Fitting a minibinder to a response regulator

This site on a response regulator from Belnapia moabensis poses a mixed chemical problem: a greasy, methionine-rich helix face is bordered by acidic side chains. A binder has to cover the nonpolar surface without stranding those carboxylates away from water or a polar partner.

Target sequence: MLKGKRILLVEDEAMLAMALEDMLTEEEATVIGPAASLEQALTITKEALREGGLDATVLDINIAGQQIWPVMELLRSNGVPIVVQTGYTNFHSSNAPVLHKPYSSTELVAALDDATTRMTPAV

Starting binder: SRSRERSERKVERFIEVFEEALKSGDLDPEKARWGLFILRYFEDRYGLSEEDRRQFEEMKRTLEEKIQ

Modelled complex:
Amino acid sequence: MLKGKRILLVEDEAMLAMALEDMLTEEEATVIGPAASLEQALTITKEALREGGLDATVLDINIAGQQIWPVMELLRSNGVPIVVQTGYTNFHSSNAPVLHKPYSSTELVAALDDATTRMTPAV
Amino acid sequence: SRSRERSERKVERFIEVFEEALKSGDLDPEKARWGLFILRYFEDRYGLSEEDRRQFEEMKRTLEEKIQ
């Protein structure tokens, strides 16, 4: 159910970023990024928010050894749903769904569909 | 034919990305397992030329060695 959704992708590992972009494009989503650094992610997020918004984000918890916290804060303050991805088995978040690597395209799509559905604006 | 051409470019771009990762030495066993999964994803998703098929088999062997 991602057709026409604008999905930000933050991932510094090139093979995974390419696979994720392909998976999302197959679902007819529009991929924003991929962003491979904290600085790039901040820049792309701000631009996307000005140019049509973001429907959701897939974020790697650790980008090139940098903490992703400032990007998560920017997205949260703008009401953008976040799906976190990680290779760490013990990572947990009460604020966002977590995808533990490795995961399938089905799991990715399900997590994003859930995140975008839950963030329906209140009237 | 145009669709086939675009698929071949995508596969060849992935091969380039794989080779860059290999050269950088950034393929520990965990990333190698993900690499195999991604390779199978592209192999199943796209039609491979005979040349690209042979390249994918070499890439699989390389990744399998790093997983050991």
């Amino acid at each position: 159910m991602l057709k026409g959704k604008r999905i930000l992708l933050v991932e510094d590992e090139a093979m995974l970023a390419m696979a994720l972009e392909d998976m999302l494009t197959e679902e007819e989503a529009t991929v924003i990024g991929p962003a491979a650094s904290l600085e790039q992610a901040l820049t792309i997020t701000k631009e996307a928010l000005r140019e049509g918004g973001l429907d959701a984000t897939v974020l790697d918890i650790n980008i090139a050894g940098q903490q992703i916290w400032p990007v998560m804060e920017l997205l949260r303050s703008n009401g953008v749903p976040i799906v976190v991805q990680t290779g760490y088995t013990n990572f947990h978040s009460s604020n966002a769904p977590v995808l533990h690597k490795p995961y399938s395209s089905t799991e990715l799509v399900a997590a994003l569909d859930d995140a975008t559905t839950r963030m329906t604006p209140a009237v | 034919s145009r669709s086939r051409e675009r698929s071949e470019r995508k596969v060849e771009r992935f091969i380039e990305v794989f080779e860059e990762a290999l050269k950088s030495g950034d393929l520990d066993p965990e990333k190698a397992r993900w690499g195999l999964f991604i390779l199978r994803y592209f192999e199943d998703r796209y039609g491979l030329s005979e040349e690209d098929r042979r390249q994918f088999e070499e890439m699989k062997r390389t990744l399998e060695e790093k997983i050991q």

All structures and binding effects here are predicted by a model, not measured in a laboratory.

The 68-residue binder meets the target through its first two helices. Each variant is built on the best design so far, the incumbent, and compared with it. Residues belong to the binder unless labelled as the target's.

The first variant combines W34Y, Y46H and D52N. On helix 2, W34 lies against target L16, K101, P102 and Y103, and Y46 hydrogen-bonds to target D22; D52, on helix 3, has no lasting contact. Predicted affinity improves, and this becomes the incumbent. Y34 keeps target K101 and P102, H46 keeps the hydrogen bond, K10 gains a salt bridge to target E26, and V17 reaches target M18. These gains may help, but no single substitution can be credited.

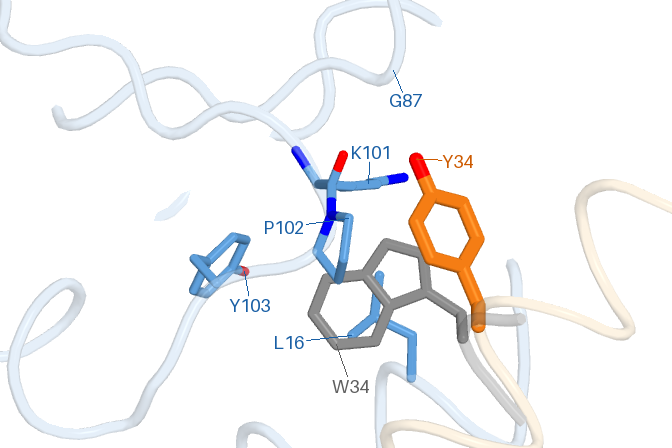
W34Y beside target L16, K101, P102 and Y103, with the old side chain gray, the new one orange and target residues blue. In every panel, a dashed line is a polar contact in that particular model; the text follows the consensus of the predictions, so the two can differ.

I38L alters a helix 2 residue resting on target M15, L16 and A19. It renders the binder far less potent in the model. Leucine misses target A19, and Y41 loses its hydrogen bond to the backbone of target M23. Hydrophobicity hardly changes, so leucine's shape probably fits poorly.

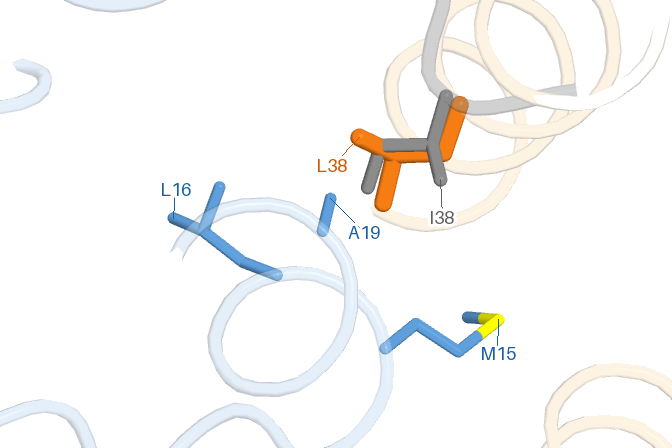
I38L with target M15, L16 and A19.

I38Q, Y41L and R45H change that same isoleucine, the tyrosine bonded to target D22 and M23, and the arginine paired with target E26. So edited, the binder is predicted to bind much less strongly. No reliable arrangement emerges, although removing polar partners from the acidic edge is a plausible cause.

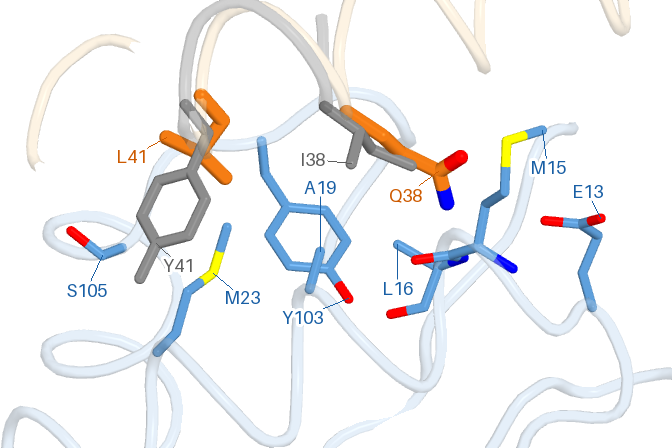
Y41L and I38Q laid onto the incumbent's pose, near target M15, L16, A19 and M23.

H46V replaces the histidine hydrogen-bonded to target D22. This is expected to weaken the complex greatly. Valine makes no lasting contact, and Y41 again loses its backbone bond, suggesting that a polar partner for the aspartate steadies this end of helix 2.

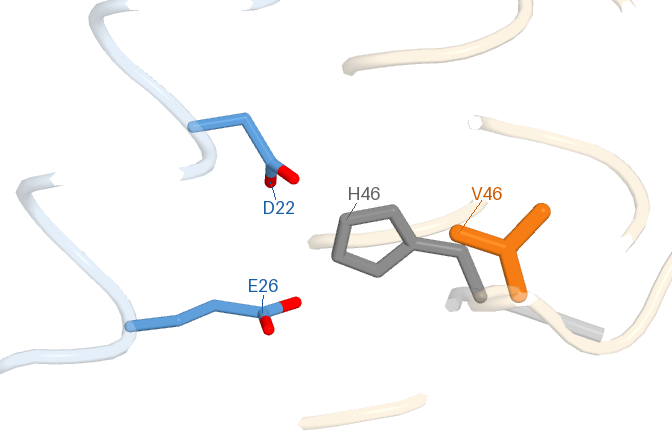
H46V with target D22 and E26.

Next come R13E, F14L and K31R. On helix 1, R13 grazes target M18 and F14 covers target M15 and M18; K31, on helix 2, leans on target E13. Computed affinity diminishes. The new glutamate touches target M18, leucine keeps both methionines, and arginine adds a salt bridge to target E13, so the contacts do not explain the decline.

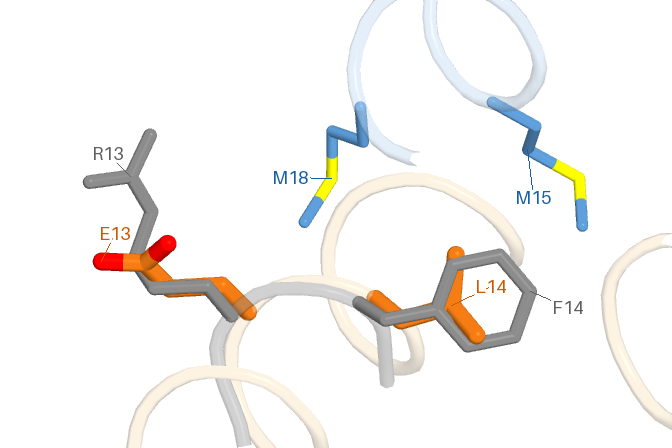
F14L and R13E with target M15 and M18.

F37E, F42P and R45L all fall on helix 2, where F37 touches target P102 and Y103, F42 covers target M18, A19 and D22, and R45 pairs with target E26. They leave the modelled binder far less potent. Its placement is uncertain; proline may distort the helix, while two aromatic rings and a positive charge disappear.

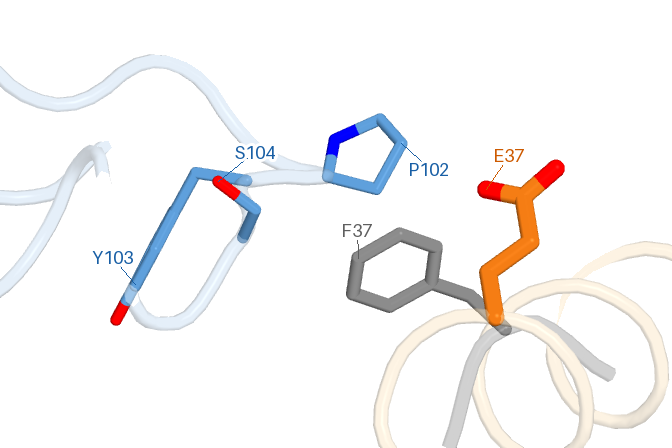
F37E with target P102, Y103 and S104.

R13Y, I38M and F42N replace the arginine skimming target M18 and two central residues that share target A19. Binding is predicted to be much weaker. The model finds no convincing fit, perhaps because asparagine is too small and polar to cover what phenylalanine does.

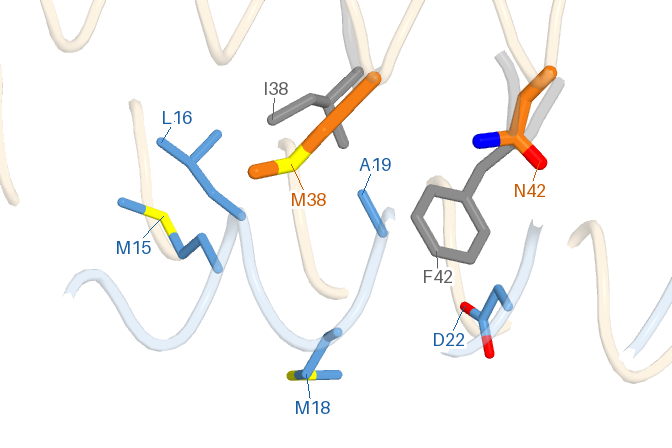
I38M and F42N with target M15, L16, M18, A19 and D22.

Y34P, F37Y and R45F change both rings facing the target's K101 to Y103 loop, plus the partner of target E26. The complex is expected to weaken sharply. There is no trustworthy geometry to inspect, but a helical proline and the missing charge are both suspects.

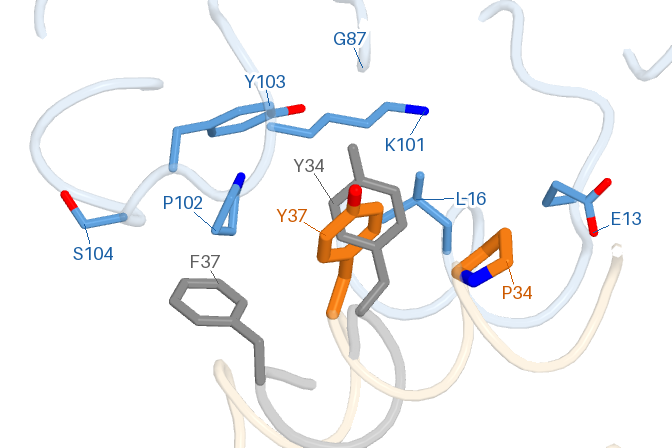
F37Y and Y34P with target L16, K101, P102 and Y103.

F37Y appears again, with R13L and L27H. R13 and the loop residue L27 only brush target M18 and M15, respectively, while F37 meets target P102 and Y103. Predicted affinity falls steeply. Y37 adds target S104 and a backbone hydrogen bond to target Y103, and L13 settles on target M18, but H27 makes no steady contact and H46 stops packing against target D22. The cause is unclear, and an extra hydrogen bond evidently guarantees nothing.

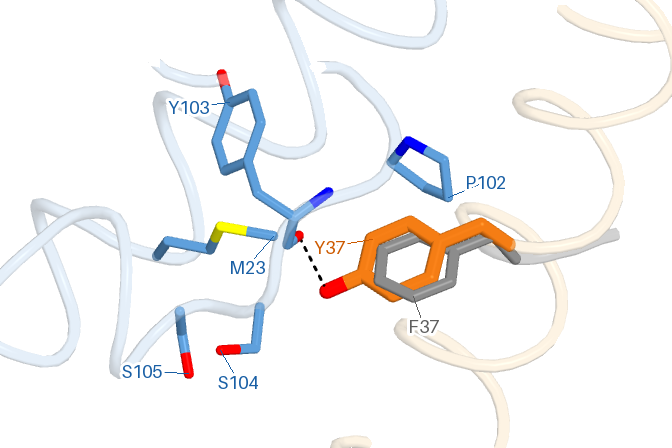
F37Y with target P102, Y103 and S104.

F14T, Y41L and F42Y alter three rings that together span target M15, M18, A19, D22 and M23. They render the binder less potent in the prediction. The binder shifts: L41 meets target L20, M23, Y103 and S105, Y42 hydrogen-bonds to target D22, and T14 scarcely reaches target M15. V17 loses target A14 and M18, and K10 loses target E26, so loosening helix 1 may outweigh the gains along helix 2.

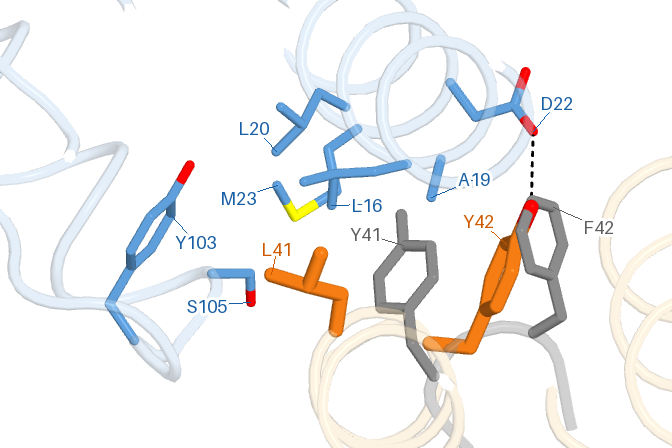
Y41L and F42Y with target A19, L20, D22, M23 and Y103.

F18E, I38V and Y41Q replace two residues touching target M15 and the tyrosine bonded to target D22 and M23. The edited binder is expected to bind far less strongly. It cannot be placed with confidence; a carboxylate beside the methionine is one likely liability.

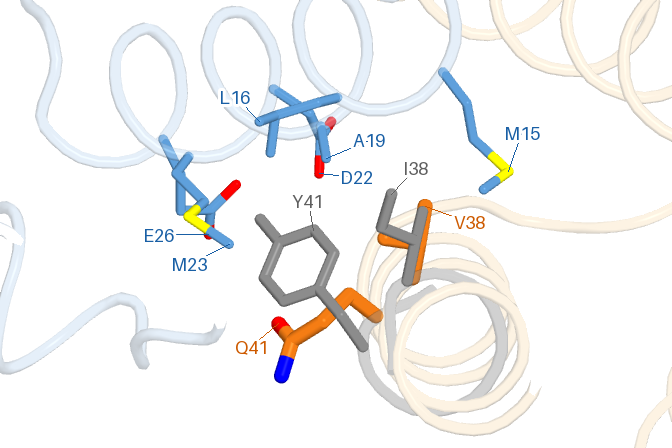
Y41Q and I38V with target M15, A19, D22 and M23.

K10L, Y34K and I38L change the lysine bridging target D22 and E26, the ring on target K101 and P102, and the central isoleucine. A much weaker complex is predicted. The binder moves, with L10 on target M18, K34 on target E13, L16 and K101, and L38 on target M15 and L16. F14 and V17 lose target M18. The missing salt bridges may contribute, though I38L is already costly alone.

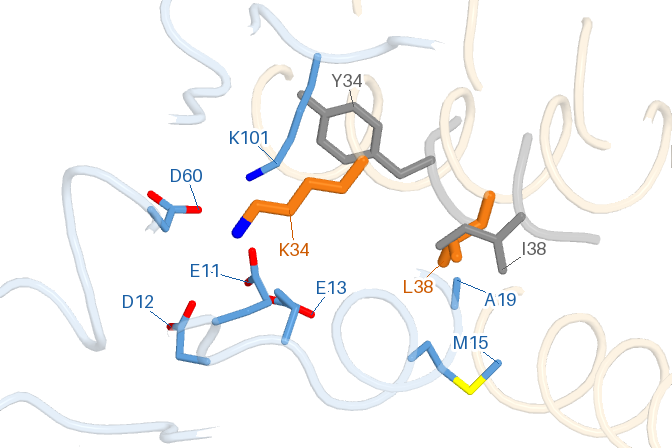
Y34K and I38L with target E13, M15, A19 and K101.

G35K adds a side chain to helix 2 where glycine just skims target M15. Modelled affinity decreases. Lysine contacts that methionine and forms a salt bridge with target E13, but Y41 loses its backbone bond and H46 its packing on target D22. Added bulk may lever the helix out of position.

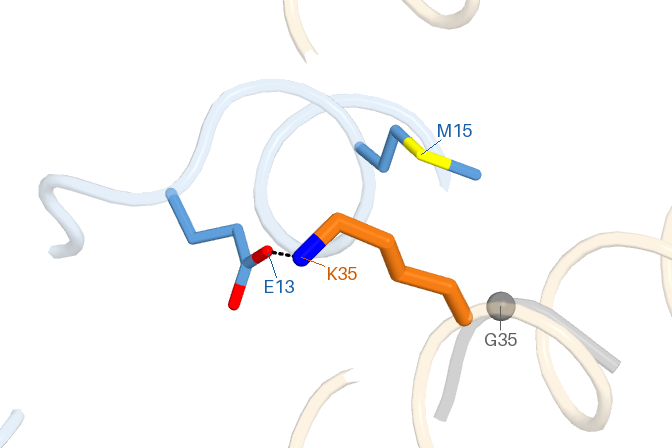
G35K with target E13 and M15.

R45K exchanges the arginine paired with target E26 for another cation. It makes the binder more potent in the model and is carried forward. Lysine keeps both packing and salt bridge, so the contacts do not explain the gain; its smaller charged group may simply fit better.

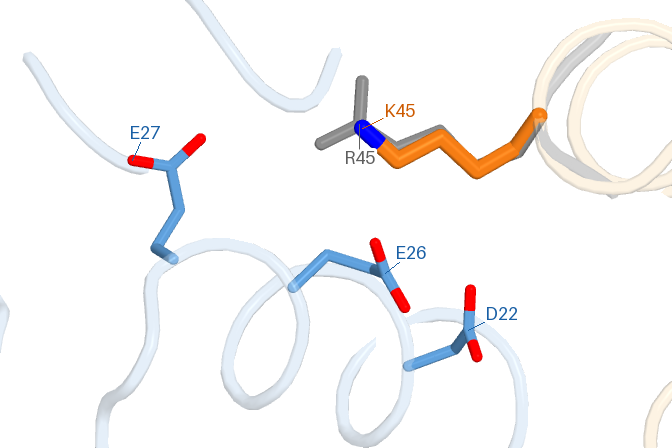
R45K with target D22, E26 and E27.

R13K makes the same exchange on helix 1, where arginine now rests on target M18. The binder is predicted to bind about as strongly, and the incumbent stays. Lysine keeps that contact, presumably because either aliphatic stem serves.

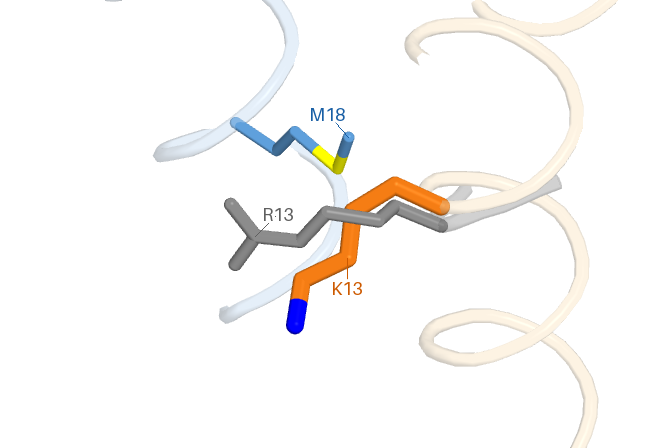
R13K with target M18.

F14L, V17Q and I38A surround target M15. F14 also touches target M18, V17 target A14 and M18, and I38 target L16 and A19. The trio is expected to strengthen the complex, and it becomes the incumbent. L14 and Q17 keep their predecessors' contacts, while A38 retains only target M15 and R13 eases off target M18. F37 now reaches target L16 and M23, and L39 reaches target M15. Alanine may let its neighbours settle closer, although its effect is not isolated.

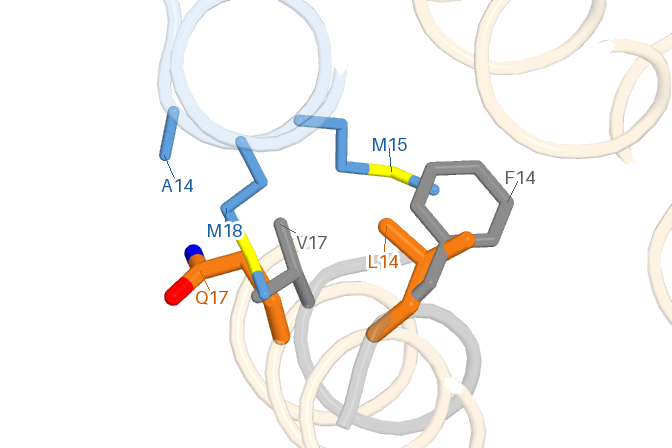
V17Q and F14L with target A14, M15 and M18.

K45I puts a branched hydrocarbon in place of the lysine paired with target E26. Computed affinity drops greatly. No dependable binding mode remains, as in every variant lacking lysine or arginine here, which suggests that the salt bridge anchors the helix.

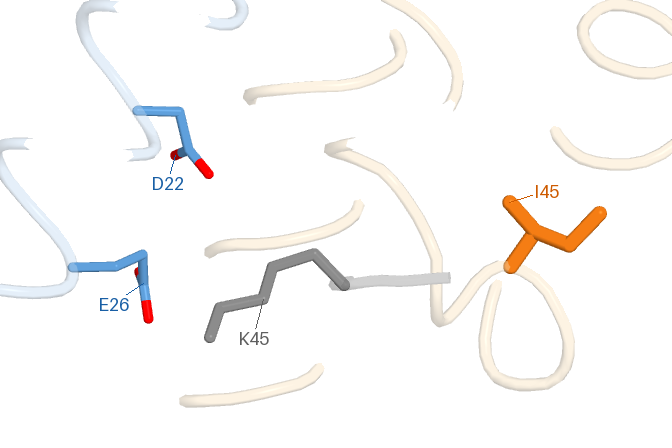
K45I laid onto the incumbent's pose, near target D22 and E26.

R13E, S24R and G35V involve little existing contact: R13 grazes target M18, G35 grazes target M15, and S24 on helix 1 has no steady partner. They render the modelled binder less potent. Glutamate and valine pack against those respective methionines, but K10 loses target E26, Q17 target A14, and Y34 target E13. Crowding at position 35 would fit G35K too, though an added negative charge near an acidic site may also matter.

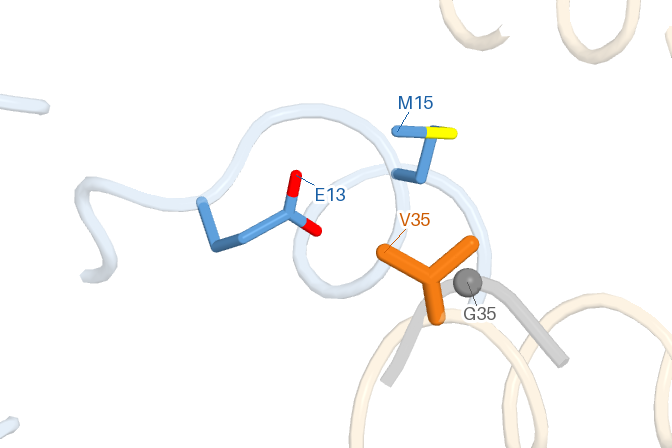
G35V with target E13 and M15.

E50P changes a helix 3 residue with no lasting target contact. The binder is predicted to bind about as strongly, so the incumbent stands. Proline also stays clear of the target, which probably explains the tolerance.

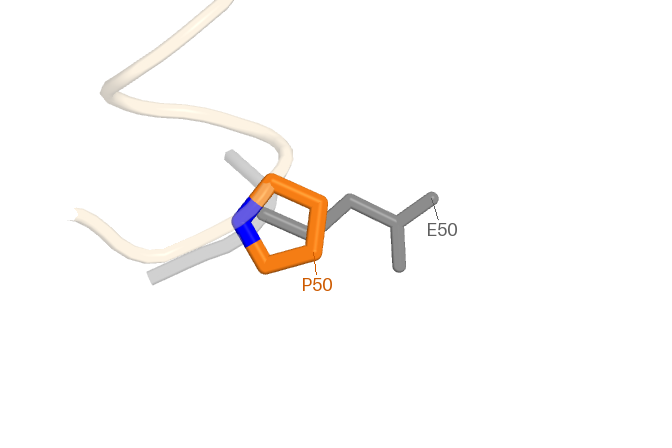
E50P, with no target residue close enough to draw.

The best design carries F14L, V17Q, W34Y, I38A, R45K, Y46H and D52N. Its interface is confidently modelled, and its predicted binding is far better than the starting binder's.

Final binder: SRSRERSERKVERLIEQFEEALKSGDLDPEKARYGLFALRYFEDKHGLSEENRRQFEEMKRTLEEKIQ

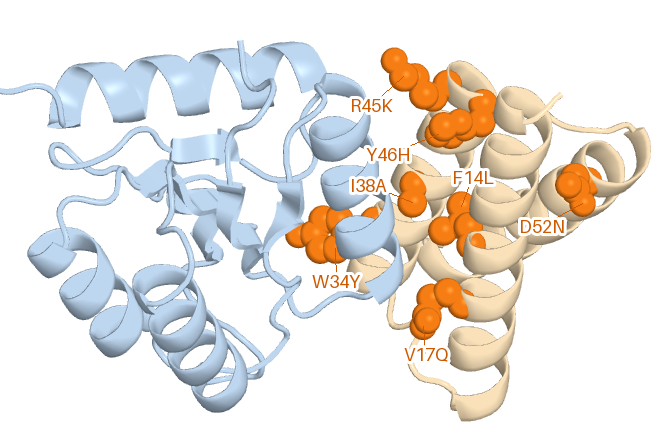
The final complex, with the target pale blue, the binder pale orange and side chains that differ from the start as orange spheres.

For this target, the predictions favor a nonpolar centre with polar partners along the acidic edge. L14, Q17, F18, A38, L39 and F42 cover the surface around target M15 and M18, while Y34 and F37 lay aromatic rings against target L16 and the target's K101 to Y103 loop. Small residues appear to suit positions 35 and 38, though alanine at 38 is only tested alongside other changes. At the edge, the model prefers lysine at 45 for target E26 and a hydrogen-bonding residue at 46 for target D22, supported by K10 and Y41.

The predictions argue against leucine at 38, bulk at 35, hydrocarbon side chains at 45 or 46 and, less directly, proline within helix 2. They also suggest judging any new salt bridge or hydrogen bond by what it displaces elsewhere.